# Reading a nanobody interface on a Gluconobacter helix-turn-helix regulator

The nanobody covers a patch of its target, a helix-turn-helix transcriptional regulator from Gluconobacter, that runs from a helix through a loop onto neighbouring strands. This surface mixes hydrophobic side chains, charged groups and exposed backbone.

Target: MGEALEQLLTAQEVADKLRTTPSNLYRKIKAGKFPAPIQLSIRCVRWRESDVVEWLNNLPTSVPSEADLELA

Starting nanobody: QVQLVESGGGLVQPGGSLRLSCAASGFSIAFHWMTWVRQAPGKGPEWIADIFTDGFIFRDDSTKGRFTISRDNAKNTLYLQMTSLKPEDTALYYCTAERFMAGGLRPVEKYRGPGTQVTVSS

Predicted structure:
Amino acid sequence: MGEALEQLLTAQEVADKLRTTPSNLYRKIKAGKFPAPIQLSIRCVRWRESDVVEWLNNLPTSVPSEADLELA
Amino acid sequence: QVQLVESGGGLVQPGGSLRLSCAASGFSIAFHWMTWVRQAPGKGPEWIADIFTDGFIFRDDSTKGRFTISRDNAKNTLYLQMTSLKPEDTALYYCTAERFMAGGLRPVEKYRGPGTQVTVSS
Repeated sequence: MGEALEQLLTAQEVADKLRTTPSNLYRKIKAGKFPAPIQLSIRCVRWRESDVVEWLNNLPTSVPSEADLELA
Repeated sequence: QVQLVESGGGLVQPGGSLRLSCAASGFSIAFHWMTWVRQAPGKGPEWIADIFTDGFIFRDDSTKGRFTISRDNAKNTLYLQMTSLKPEDTALYYCTAERFMAGGLRPVEKYRGPGTQVTVSS
């Protein structure tokens, strides 16, 4: 309980962190380009912050394509 | 045994309506990313719409406003309500179901049904 719990992020919080939109995140998941969320309950999904951070840390350092990064 | 079975297709006149059903057995659609796809003769598959496990819906722009994806978790059934049908909507319509592990980049389950034929003709 308390600060020991993994921080869970909504689609909007993830999108804000990455400066993109929730729609773009779902497109990336469908393309295999972003980690899928946890299903907490019916109609409730969240991302572990650690999964998002791990994805960011493993992102290629080459010039990003539209599939790799947000399009706004 | 895991199964997706589409129904509700048939012959319809231009301007008509159909409601397609995709009934699932052997798994709960509530935890799957559900998709409608169509394939016209001589063409590749064409994505129509998704409904994600949080209820978020993506729709292809070309059928936006005419086709509506929905699901009924209690009946374990996915729907596609089609209106204002045109001859170019003639195709085999099928559903898919995908489940992801949290943090995964690929589905760990992927199922598709055999499809239901929709023919729009005078």

Numbering is sequential along each chain, not by an antibody scheme. Initially, the binder's CDR1 and CDR2 loops meet the target helix around Y26 and K30 and the strands at Q39 and V45, while CDR3 follows the target loop around A36. Every structure, gain, loss and tie below is computed, not measured. All mutations are in the binder, and each design is made from the running best.

## L105→Y

Q: Binder L105 rests against target G32, F34 and P35. Any binding penalty from L105→Y?

A: None; it is a predicted bonus, and it is carried forward. Tyrosine keeps those contacts and adds target K33 and W55, probably because its ring covers more surface. Binder F52 also trades target P37 and V45 for K30.

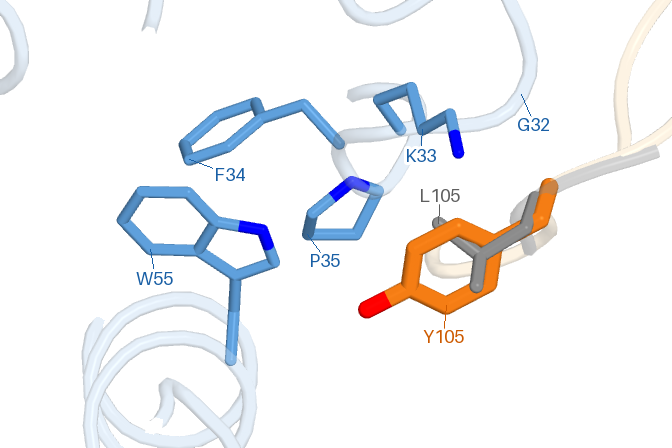
L105→Y beside target G32, K33, F34, P35 and W55, with the old side chain gray, the new one orange and target residues blue. Here and below, any dashes link polar atoms that lie close in one sampled model; the description keeps to bonds found in a majority of the models.

## F56→Y

Q: Binder F56, in CDR2, lies on target S23 and Y26. Does F56→Y make a better or a worse binder?

A: Neither; predicted binding stays comparable, so F56 remains. Tyrosine also reaches target P22, but the ring common to both residues may do most of the work.

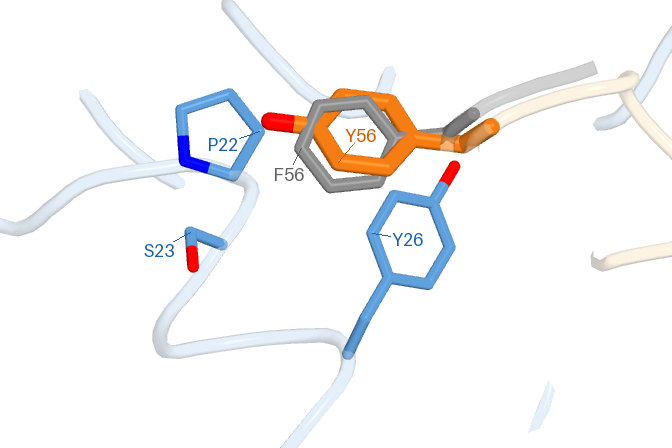
F56→Y beside target P22, S23 and Y26.

## F100→T

Q: Binder F100, in CDR3, touches target I29 and A36. True or false: F100→T would outperform the running best.

A: False, the two are predicted to tie, and F100 stays. Threonine touches only target A36, and binder F52 loses target K30. The phenyl ring apparently contributes little here.

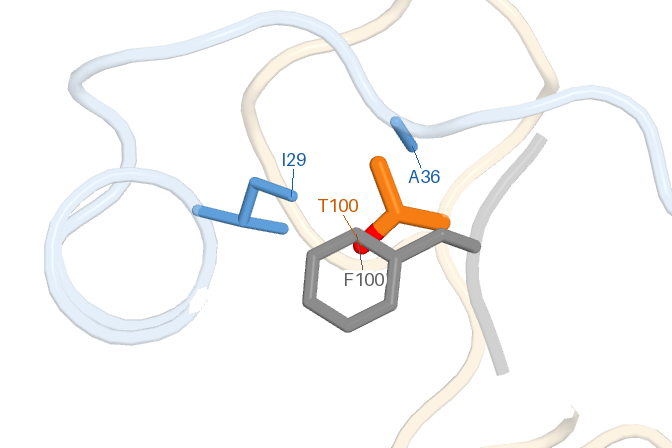
F100→T beside target I29 and A36.

## G103→Y

Q: Binder G103 forms a backbone-to-backbone hydrogen bond with target A36. Is the G103→Y design stronger or weaker than the running best?

A: Weaker, by prediction. Tyrosine keeps that bond, contacts target I38, R48 and D51, and hydrogen-bonds to the last two. These additions do not explain the loss; perhaps the loop needs a shape that glycine adopts more easily.

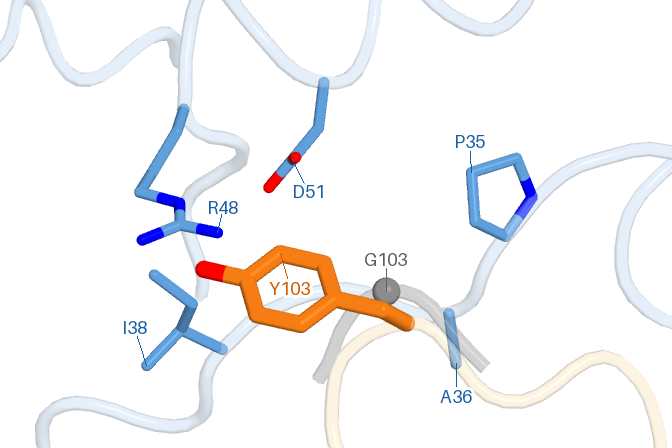
G103→Y beside target P35, A36, I38, R48 and D51.

## M101→I

Q: Binder M101, in CDR3, only grazes target A36. Does M101→I carry a binding penalty?

A: None is predicted, and no bonus either, so M101 stays. Isoleucine makes the same marginal contact, suggesting that neither side chain does much at the interface.

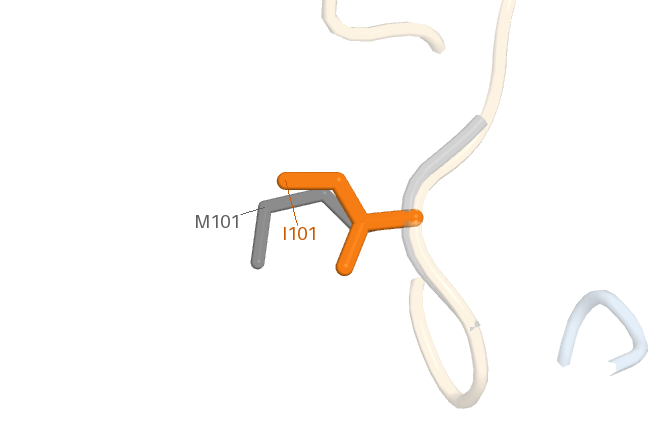
M101→I, with no target residue near enough to be drawn.

## A102→M

Q: Binder A102 sits against target I38. Would A102→M improve the binder or worsen it?

A: It is expected to worsen it. Methionine still contacts just target I38, so its long, flexible chain may cost space and freedom without gaining a partner.

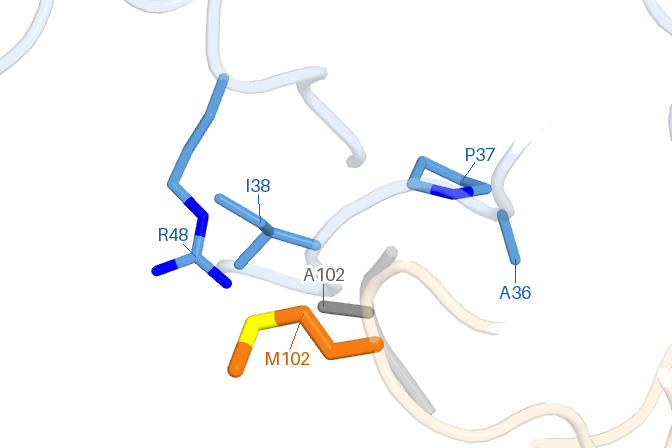
A102→M beside target A36, P37, I38 and R48.

## F58→L

Q: In the running best, binder F58 of CDR2 leans on target R27. True or false: F58→L would bind better.

A: True, in the prediction, and it becomes the running best. Leucine contacts target S23, Y26 and R27, so the smaller, branched side chain may fit the helix more easily than a rigid ring. Target K30 gains packing from binder D50 but loses a salt bridge to binder E98.

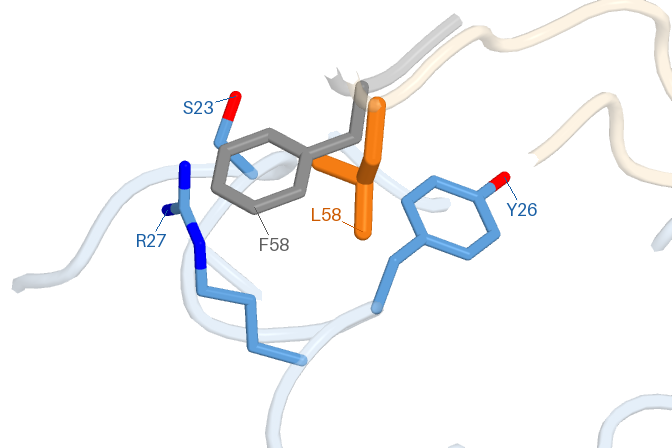
F58→L beside target S23, Y26 and R27.

## L58→R + F100→Y + A102→G

Q: Binder L58 touches target S23, Y26 and R27; binder F100 here touches target A36, and binder A102 target I38. Is L58→R + F100→Y + A102→G stronger or weaker?

A: Stronger, as modelled, and all three mutations are carried forward. R58 contacts target S23 and R27, Y100 contacts target I29 and A36, and G102 skims target A36, P37, I38, R48 and D51. Binder W33 gains target P37. The loops may settle more closely, but this design cannot credit any one mutation.

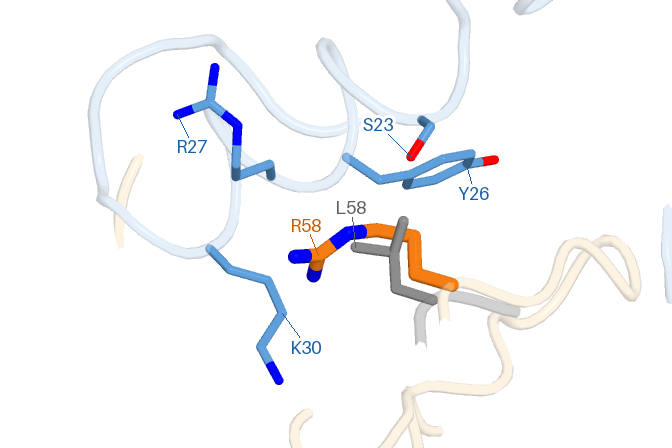
L58→R beside target S23, Y26, R27 and K30.

## W33→Y + T53→N + G104→I

Q: Binder W33 spans target Y26, I29, K30 and P37. Binder T53 hydrogen-bonds to target Q39 and the R43 backbone, and binder G104 to the target A36 backbone. Any penalty from W33→Y + T53→N + G104→I?

A: Yes, a predicted penalty. N53 and I104 preserve those bonds and binder Y105 picks up target G32, but Y33 retains only target I29. Losing tryptophan's broad ring is a plausible cause, although the mutations are not tested separately.

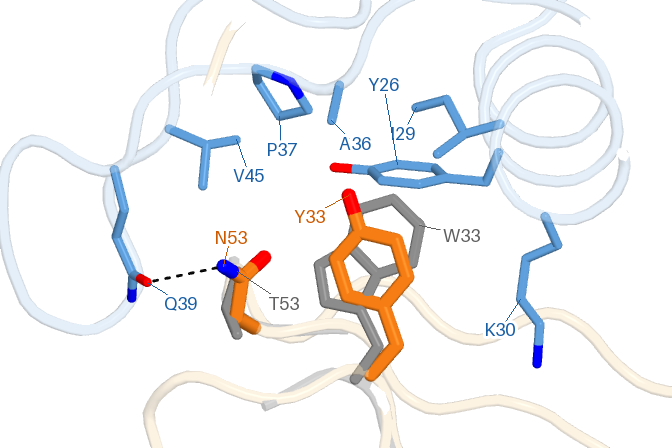
W33→Y + T53→N beside target Y26, I29, K30, A36, P37, Q39 and V45.

## G102→Y

Q: Binder G102 lightly brushes target A36, P37, I38, R48 and D51. Does G102→Y give a better or a worse binder?

A: A worse one, as computed. Tyrosine presses against target P37, I38 and R48 and hydrogen-bonds to D51. However, binder Y105 exchanges target W55 for G32, and binder R71 comes near the similarly charged target R43. As with methionine, bulk here may disturb the wider fit.

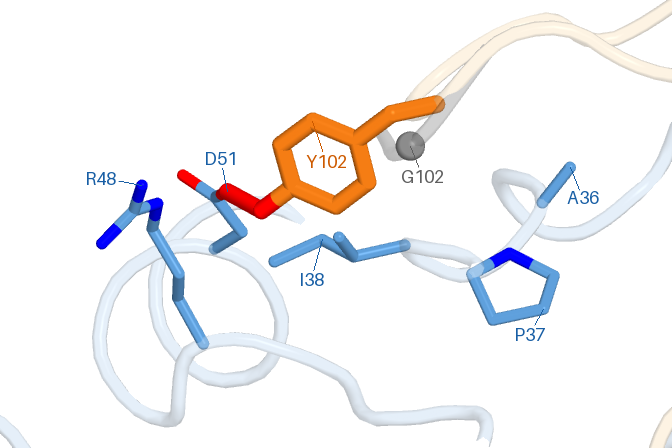
G102→Y beside target A36, P37, I38, R48 and D51.

## G103→E

Q: Binder G103 pairs its backbone with that of target A36. True or false: G103→E would beat the running best.

A: False, it is predicted to fall far behind. The model cannot place this binder reliably, so its contacts are unknown. The loss with tyrosine also points to a need for glycine, and nearby target D51 might additionally repel glutamate.

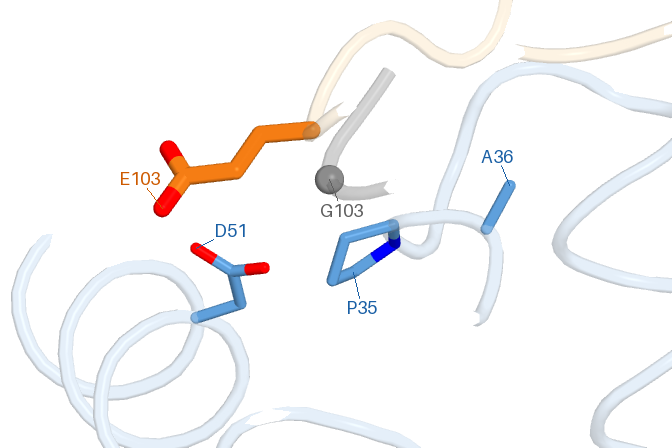
G103→E laid onto the earlier design's pose, beside target P35, A36 and D51.

## D50→N

Q: Binder D50, in CDR2, lies against target K30 and forms a salt bridge with it. Which describes D50→N, a stronger binder or a weaker one?

A: A far weaker one by prediction, with no trustworthy bound arrangement. Asparagine is about the size of aspartate but neutral, which suggests that the negative charge is what matters.

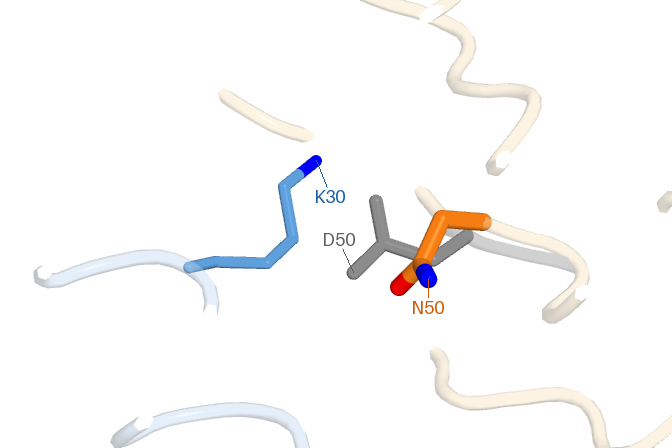
D50→N laid onto the earlier design's pose, beside target K30.

## D50→R

Q: Binder D50 offsets the positive charge of target K30. Is there a binding penalty from D50→R?

A: Yes, a large predicted one, and again no dependable complex emerges. Arginine presumably removes the salt bridge as asparagine does, while also bringing bulk and a like charge toward the lysine.

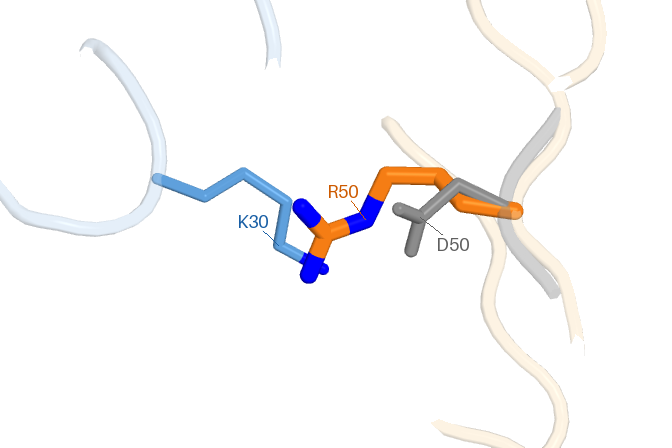
D50→R laid onto the earlier design's pose, beside target K30.

## R58→F

Q: Binder R58 lies along target S23 and R27. Does R58→F leave the binder better or worse?

A: Worse, according to the prediction. Phenylalanine keeps only target S23, and binder W33 loses target P37. It has now trailed both leucine and arginine, suggesting that a more adaptable, non-aromatic side chain suits this spot.

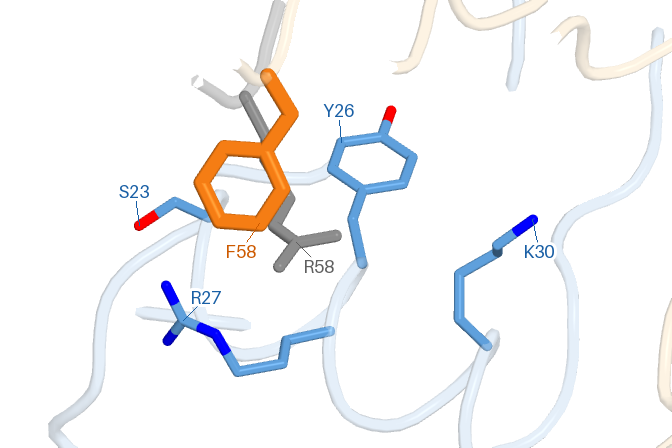
R58→F beside target S23, Y26, R27 and K30.

## R58→F + M101→R + G102→A

Q: Binder R58 contacts target S23 and R27. Binder M101 and G102 graze target A36 and P37, with G102 also near target I38, R48 and D51. True or false: R58→F + M101→R + G102→A would outperform the running best.

A: False, it is expected to underperform by a wide margin. F58 touches target R27, R101 brushes target A36, and A102 meets target I38, while binder W33 loses target P37. The drop exceeds that of R58→F alone, so one or both CDR3 mutations probably add to it.

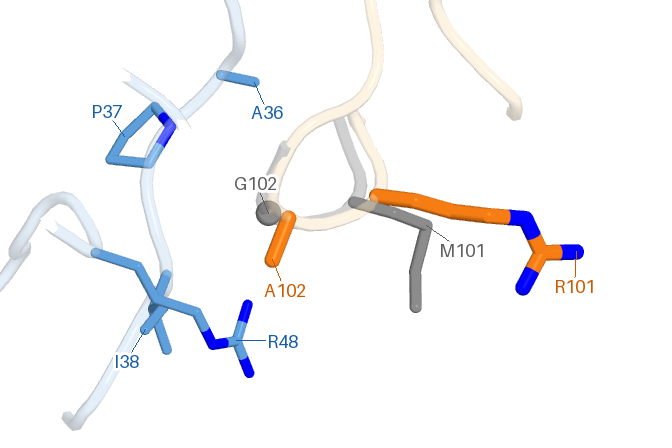
M101→R + G102→A beside target A36, P37, I38 and R48.

## Y100→L

Q: Binder Y100 covers target I29 and A36. Is Y100→L stronger or weaker than the running best?

A: Weaker, as modelled. Leucine holds only target A36. Binder D50 loses its salt bridge, binder W33 loses target P37, and binder F52 swaps target K30 for P37. Since threonine earlier ties with phenylalanine despite losing target I29, these wider shifts may matter more than that one contact.

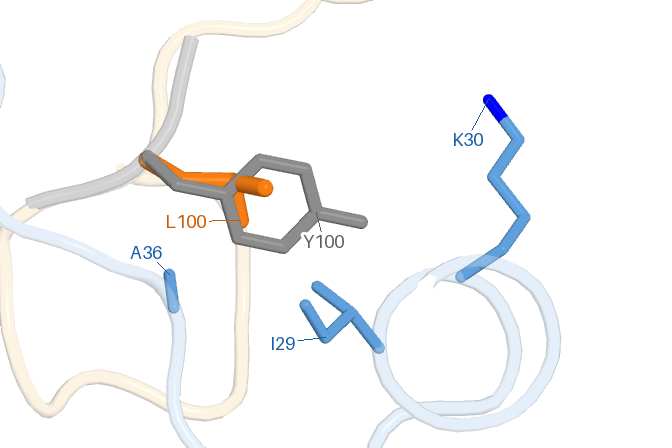
Y100→L beside target I29, K30 and A36.

## The overall best design

The best design comes from L58→R + F100→Y + A102→G. Relative to the start it carries F58→R + F100→Y + A102→G + L105→Y. It is predicted to bind far better, and its interface is modelled with confidence.

Final nanobody: QVQLVESGGGLVQPGGSLRLSCAASGFSIAFHWMTWVRQAPGKGPEWIADIFTDGFIRRDDSTKGRFTISRDNAKNTLYLQMTSLKPEDTALYYCTAERYMGGGYRPVEKYRGPGTQVTVSS

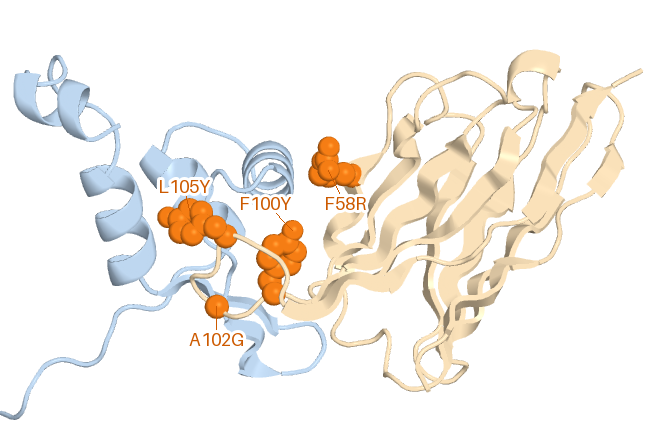
The whole final complex, with the target pale blue, the binder pale orange and the side chains that differ from the start as orange spheres.

## What this target wants from a binder

At the helix, the predictions most clearly favor a negative charge opposite target K30, supplied by binder D50, with binder T35 adding a hydrogen bond. The binder's aromatic W33, F52 and F56 gather around target Y26, and tyrosine serves comparably at 56. Binder position 58 does better with leucine or arginine than with phenylalanine. Binder T53 and D54 hydrogen-bond to target Q39 and Y26 respectively, though neither is mutated alone.

Along the target loop, the predictions favor backbone bonds from binder G103 and G104 to target A36, flanked by tyrosine rather than leucine at binder positions 100 and 105. They favor a small residue at 102 and glycine at 103, while 101 accepts methionine or isoleucine.

They argue against neutralizing or reversing the charge of binder D50 and against bulk at binder positions 102 and 103, where even a side chain that adds hydrogen bonds can lower predicted binding.